A minibinder against a Knr4/Smi1-like protein from Planctopirus hydrillae

The target was a Knr4/Smi1-like domain-containing protein from Planctopirus hydrillae, possibly a single domain of the full protein.

Target sequence: MLELGKIDGEGAIMKNSVEWLFPKPSPTDSTVDHLEALVGYKFPQSYKDVACNYNGAYPKPSECLLGRPQGMSFNNLIAISFPGDEFNGERICEIIKGLGGRLPKNVVPFAADPAGNYFCFDFNRLSGNSEPSIVFWDHEDEDPEQHDPWMAVTFICDSFERLIASLK

Starting binder, 69 residues: MDYRLIALSPYRRGRVYRRLIVVRDREELRRIVRRLLRRYPRAIIEVEFDVRNRNGERVGVSEVEKFRR

A model of the two together, with the target as the first chain:
């Protein structure tokens, strides 16, 4: 009776279904291993499942209402370099290096908003199963003296899965 | 099934930030822009539109629209 497309009318399926648009080619396992070695942490498997299969993609729906009264737009995953990559945009390794000390220690960007801000893993705060929490770094909130990088950071939620499940 | 690829260039402190965004329709664009202007009330958000087919090829003329509070 019900078509599979009409099952999308169930709120639970639509709330948990994110379409990842315009993915780039997948990175190799070696590139991901190198990135984890660079940052000193293992990324959550839930992130790697998405980031490697939908490299640099744009999610729909994309609004996150957690953590900040105005909400945030999850614009895209920051792409990971891949074989044949001619590098004509942002890549996660370059973003990490370019931000440098502007981020608190052990805070690692993985996705961007439309305005030059970043969703980050906070490896200083782990949930159950040792997953890093999710924080949002807003360049407009930086300490003008550059003494306290935490001034730019807002806690969002406890995991990548919860962040993605929150998109509407 | 047309997606619009948009470059946003919010102005702040003499700096221009450019980013590609993807929106399904103008209502989604308006929500994103309104959120940005609530957070950054002195920004000028310039949106460049193009229309692309499902193969990613540009088939429409780019337009530029500015938004400010």
């Amino acid at each position: 009776m019900l078509e599979l497309g009409k099952i999308d009318g169930e709120g639970a399926i639509m709330k948990n279904s994110v379409e990842w648009l315009f993915p780039k080619p997948s990175p190799t396992d070696s590139t991901v291993d190198h990135l984890e070695a660079l940052v000193g942490y293992k990324f959550p498997q839930s992130y790697k499942d998405v980031a490697c299969n939908y490299n640099g993609a744009y999610p729909k729906p994309s609004e996150c209402l957690l953590g900040r009264p105005q909400g945030m737009s999850f614009n895209n995953l920051i792409a990971i370099s891949f074989p044949g990559d001619e590098f004509n945009g942002e890549r996660i390794c370059e973003i990490i290096k370019g931000l440098g000390g502007r981020l608190p220690k052990n805070v690692v960007p993985f996705a961007a908003d439309p305005a030059g801000n970043y969703f980050c893993f906070d490896f200083n705060r782990l949930s159950g199963n040792s997953e890093p929490s999710i924080v949002f770094w807003d360049h407009e909130d930086e300490d003008p003296e550059q003494h306290d990088p935490w001034m730019a950071v807002t806690f969002i939620c406890d995991s990548f899965e919860r962040l993605i499940a929150s998109l509407k | 099934m047309d997606y619009r690829l948009i470059a946003l260039s919010p102005y702040r402190r003499g700096r221009v930030y450019r980013r590609l965004i993807v929106v399904r329709d103008r209502e989604e664009l308006r929500r994103i822009v309104r959120r940005l202007l609530r957070r950054y009330p002195r920004a000028i958000i310039e949106v460049e539109f193009d229309v692309r087919n499902r193969n990613g090829e540009r088939v429409g003329v780019s337009e530029v629209e500015k938004f400010r509070r």

The site combined the target's strand residues Y58, K60 and N75 with loops carrying F22, E63, D113 to N117 and the acidic stretch around D138 and E140. The binder faced it mainly with its second strand, its first helix and the following loop. All structures were computed, and each outcome reflects a model's assessment of the predicted interface rather than a measurement.

The first variant, R24Y, was predicted to bind worse than the starting design. In the loop after the binder's second strand, tyrosine kept the arginine's contact with target K60 and added a hydrogen bond to target E19, so the contacts did not explain the decline.

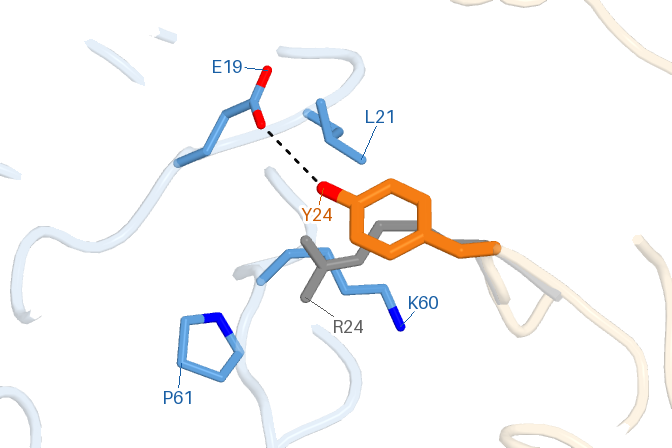
R24Y beside target E19, L21, K60 and P61, with the old side chain gray, the new one orange and target residues blue. Here and below, any dashes link polar atoms that lie close in one sampled model; the discussion ignores those that don't recur across predictions.

With R12H, in the first strand, predicted affinity fell. Arginine had formed a salt bridge with target E140, whereas the shorter, mostly neutral histidine made no lasting contact. Binder Y17, R19 and R24 also lost contacts, so the cost may have been spread across the interface.

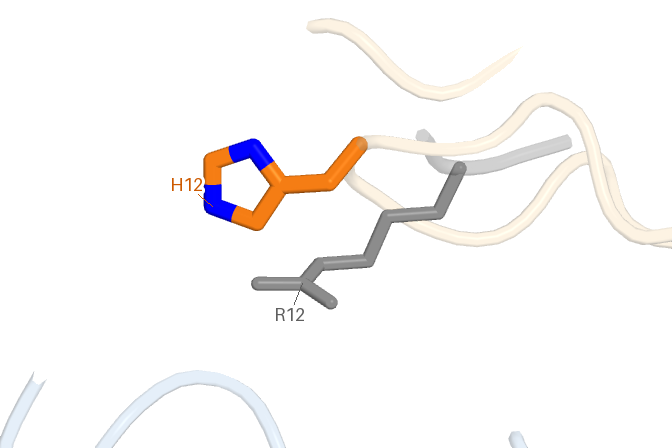
R12H, with the old binder overlaid on the new pose and no target residue near enough to draw.

R19E sharply reduced predicted binding. From the second strand, arginine had lain against target N75 and P114, paired with E90 and hydrogen-bonded to the D113 backbone. With glutamate, the model could not place the binder reliably. A negative charge probably suited neither the acidic partner nor the backbone carbonyl.

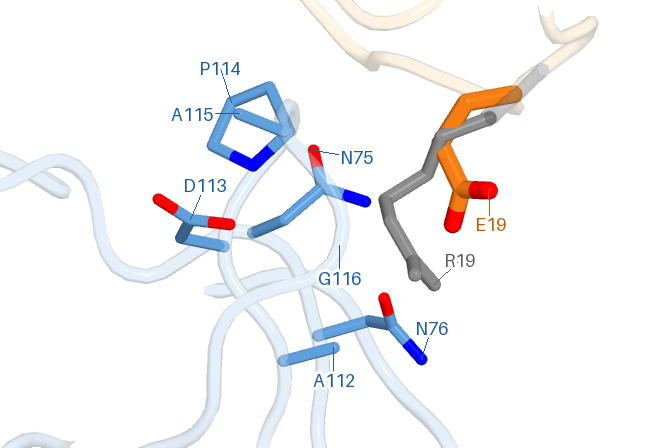
R19E with target N75, N76 and A112 to G116.

Another charge reversal, R35E in the first helix, left predicted binding essentially unchanged. Glutamate gave up the salt bridge to target E63 and the hydrogen bond to the Q70 backbone, but still engaged M72 and S73. Binder R38 picked up the Q70 backbone, suggesting that neighbors could compensate.

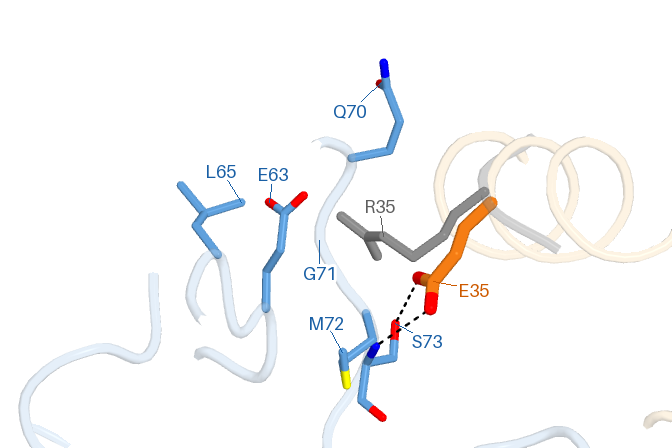
R35E with target E63, L65 and Q70 to S73.

The first-strand pair L8V and R12K also made no appreciable difference to predicted affinity. Leucine had only grazed target P114, and valine lost that touch. Lysine brushed target H139 without bridging to E140, against which binder Y11 now rested. That salt bridge was evidently dispensable here, perhaps because Y11 stood in or the positive charge remained.

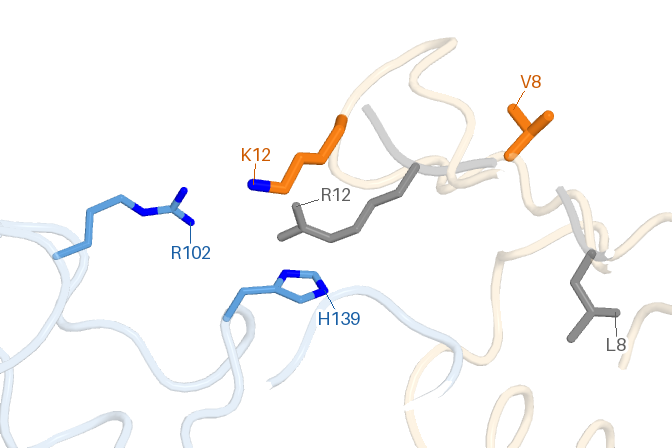
R12K and L8V, with the old binder overlaid on the new pose and target R102 and H139 drawn.

L20F was expected to hurt binding. Both side chains lay against target Y58 from the second strand, and the backbone hydrogen bond to target N75 survived. However, binder R19 and R31 lost salt bridges, as though the bulkier ring had nudged the binder out of position.

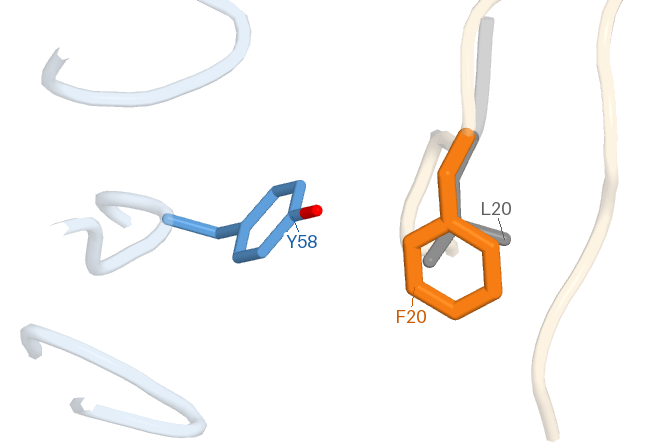
L20F beside target Y58.

Predicted affinity dropped with V23T, farther along that strand. Valine and threonine both only skimmed target K60, but binder Y17 lost target H139 and binder R19 lost target E90. The local contacts offered no explanation, although a hydroxyl may have unsettled the binder's own packing.

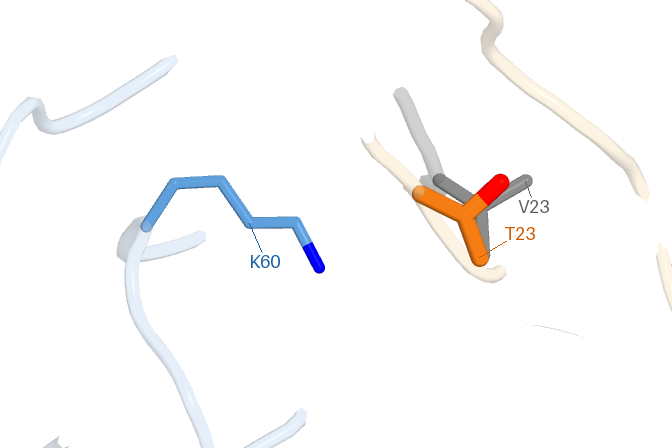
V23T beside target K60.

Y40F, in the loop after the first helix, was predicted to bind far worse. Phenylalanine still sat against target A115 and E140, but could not make the tyrosine's hydrogen bonds to target N117 and D138. Since only a hydroxyl had been removed, those bonds were the likely reason.

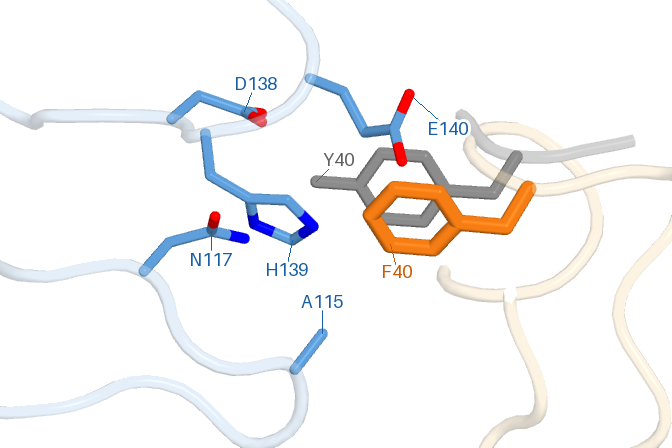
Y40F with target A115, N117 and D138 to E140.

Y40K reduced predicted binding too, though less severely. Lysine formed a salt bridge with target E140 but lost A115 and both hydrogen-bond partners. A charge beside this acidic loop seemed to make up only partly for a ring with a well-placed hydroxyl.

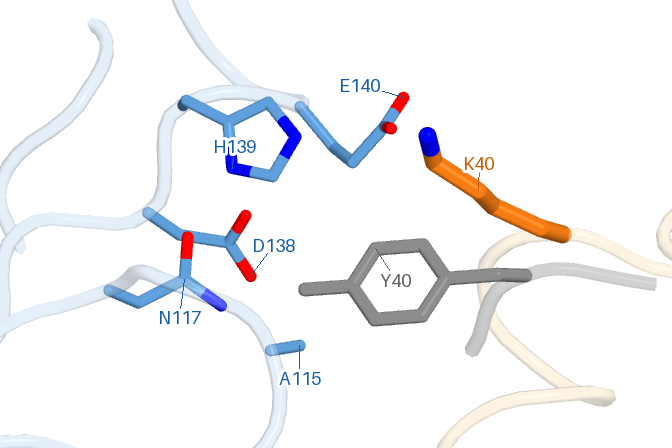
Y40K with target A115, N117 and D138 to E140.

A7T improved predicted binding and became the incumbent. Neither residue made lasting contact with the target from this first-strand position. Elsewhere, binder Y3 gained target K60, L5 gained target Y58 and R13 bridged to target E140, while binder I21, R24 and R31 lost contacts. Threonine favors strands more than alanine does, so it may have acted by steadying the binder's sheet.

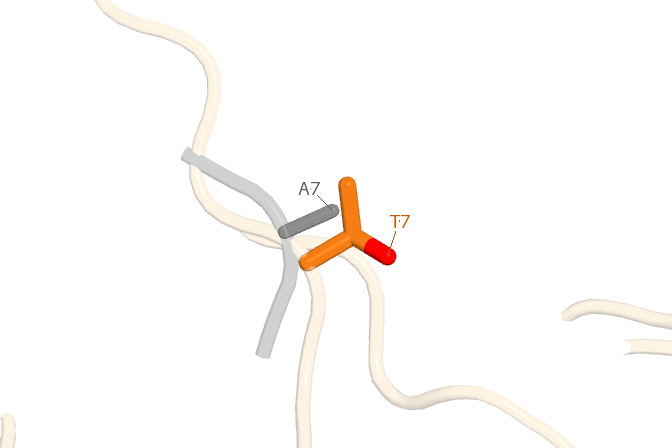
A7T, with no target residue near enough to draw.

Adding R12A and R19P to that incumbent made predicted affinity fall steeply. Alanine lost the salt bridge to target E140. Proline kept target P114 but lost the bridge to E90 and the hydrogen bonds to Y118 and the D113 backbone. It also lacks an amide hydrogen and fits strands poorly. Both positions had proved sensitive before, so the blame could not be divided.

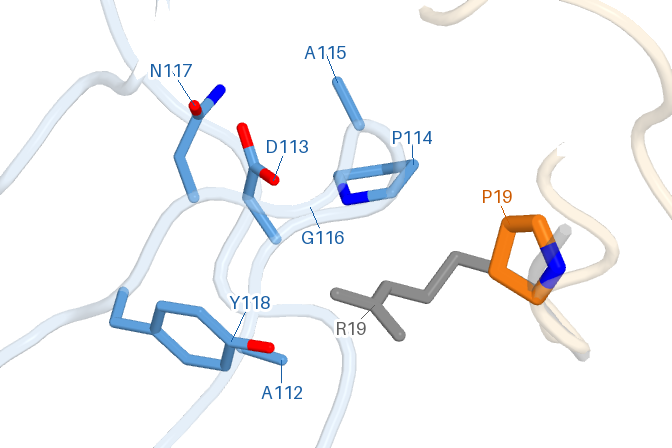
R19P, from the variant also carrying R12A, with target A112 to Y118.

With P10F and S62G, predicted affinity rose greatly, and this variant became the incumbent. In the first strand, proline had only brushed target P114 and A115, whereas phenylalanine settled against A115. Loop position 62 stayed clear of the target with either residue. Binder R19 gained target A112, and binder R39 exchanged salt bridges with target D138 and D141 for a hydrogen bond to the G71 backbone. Added nonpolar contact and a strand freed of proline were plausible causes, but neither mutation was tested alone.

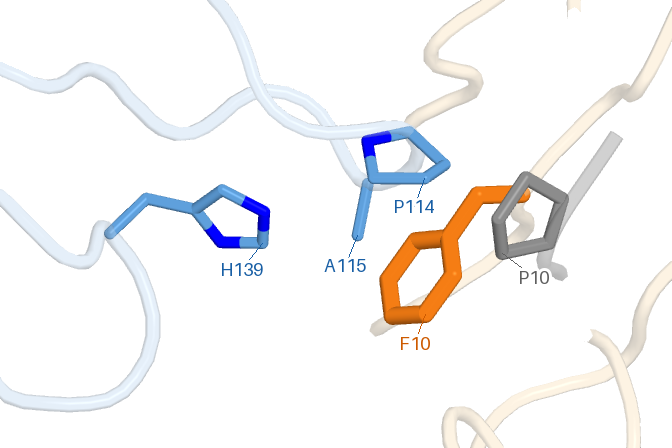
P10F, from the variant also carrying S62G, with target P114, A115 and H139.

L5Q left predicted binding about level with the new incumbent. This first-strand leucine had touched target F22 and Y58, and glutamine kept only F22, suggesting that the extra aromatic contact mattered little.

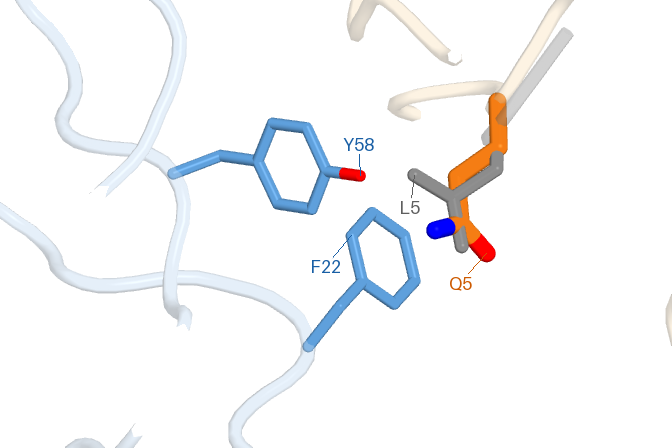
L5Q beside target F22 and Y58.

Combining L5Q with V22A was expected neither to help nor to hurt. Glutamine again kept only target F22. In the second strand, alanine no longer rested against target K60 but retained F22, Y58 and the hydrogen bond to K60 made by its backbone. Binder L20 added a backbone hydrogen bond to target Y58.

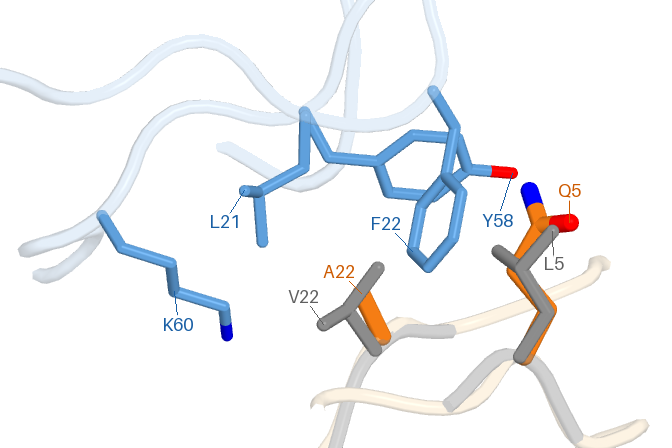
V22A and L5Q with target L21, F22, Y58 and K60.

For V22A alone, predicted affinity was likewise steady. The same contacts persisted, so this position probably relied more on its backbone than on the bulk of valine.

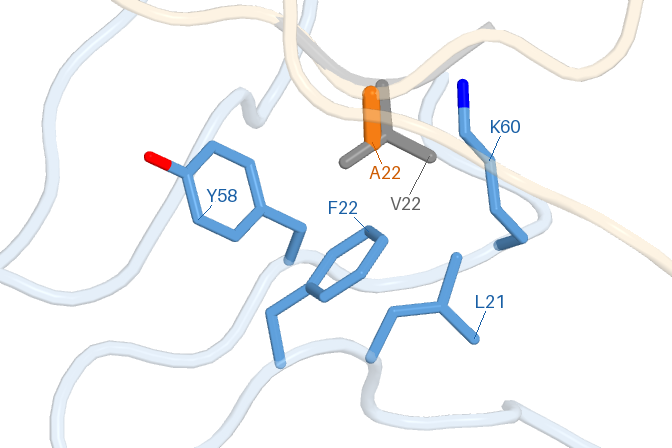
V22A with target L21, F22, Y58 and K60.

I6H produced no real change in predicted binding. Neither side chain engaged the target from the first strand, and a new contact between binder L8 and target P114 brought no evident benefit.

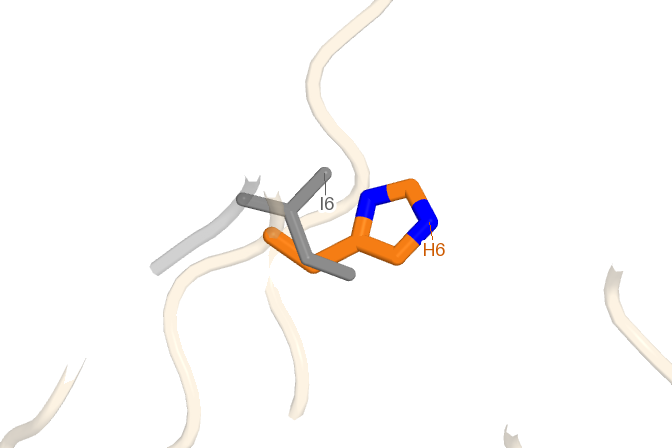
I6H, with no target residue near enough to draw.

The best design overall therefore carried A7T, P10F and S62G. It was predicted to bind far better than the starting design, with a confidently modelled interface.

Final sequence: MDYRLITLSFYRRGRVYRRLIVVRDREELRRIVRRLLRRYPRAIIEVEFDVRNRNGERVGVGEVEKFRR

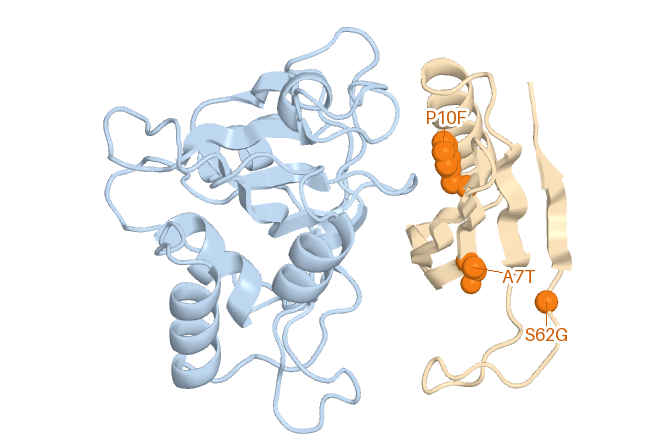
The final complex, with the target pale blue, the binder pale orange and the side chains that differ from the start as orange spheres.

The predictions favored a binder whose second strand made backbone hydrogen bonds to target N75 and K60 through positions 20 and 22, with leucine rather than phenylalanine at 20 and valine or alanine at 22. The clearest side-chain preferences were arginine at 19, reaching the target's D113 backbone, and tyrosine at 40, bonding to target N117 and D138. They also favored threonine at 7, phenylalanine at 10 against target A115 together with glycine at 62, and a positive residue at 12. Positions 5, 6 and 35 tolerated the substitutions tried. The changes to avoid were an acid, and probably proline, at 19, loss of the hydroxyl at 40, histidine at 12, threonine at 23 and tyrosine at 24.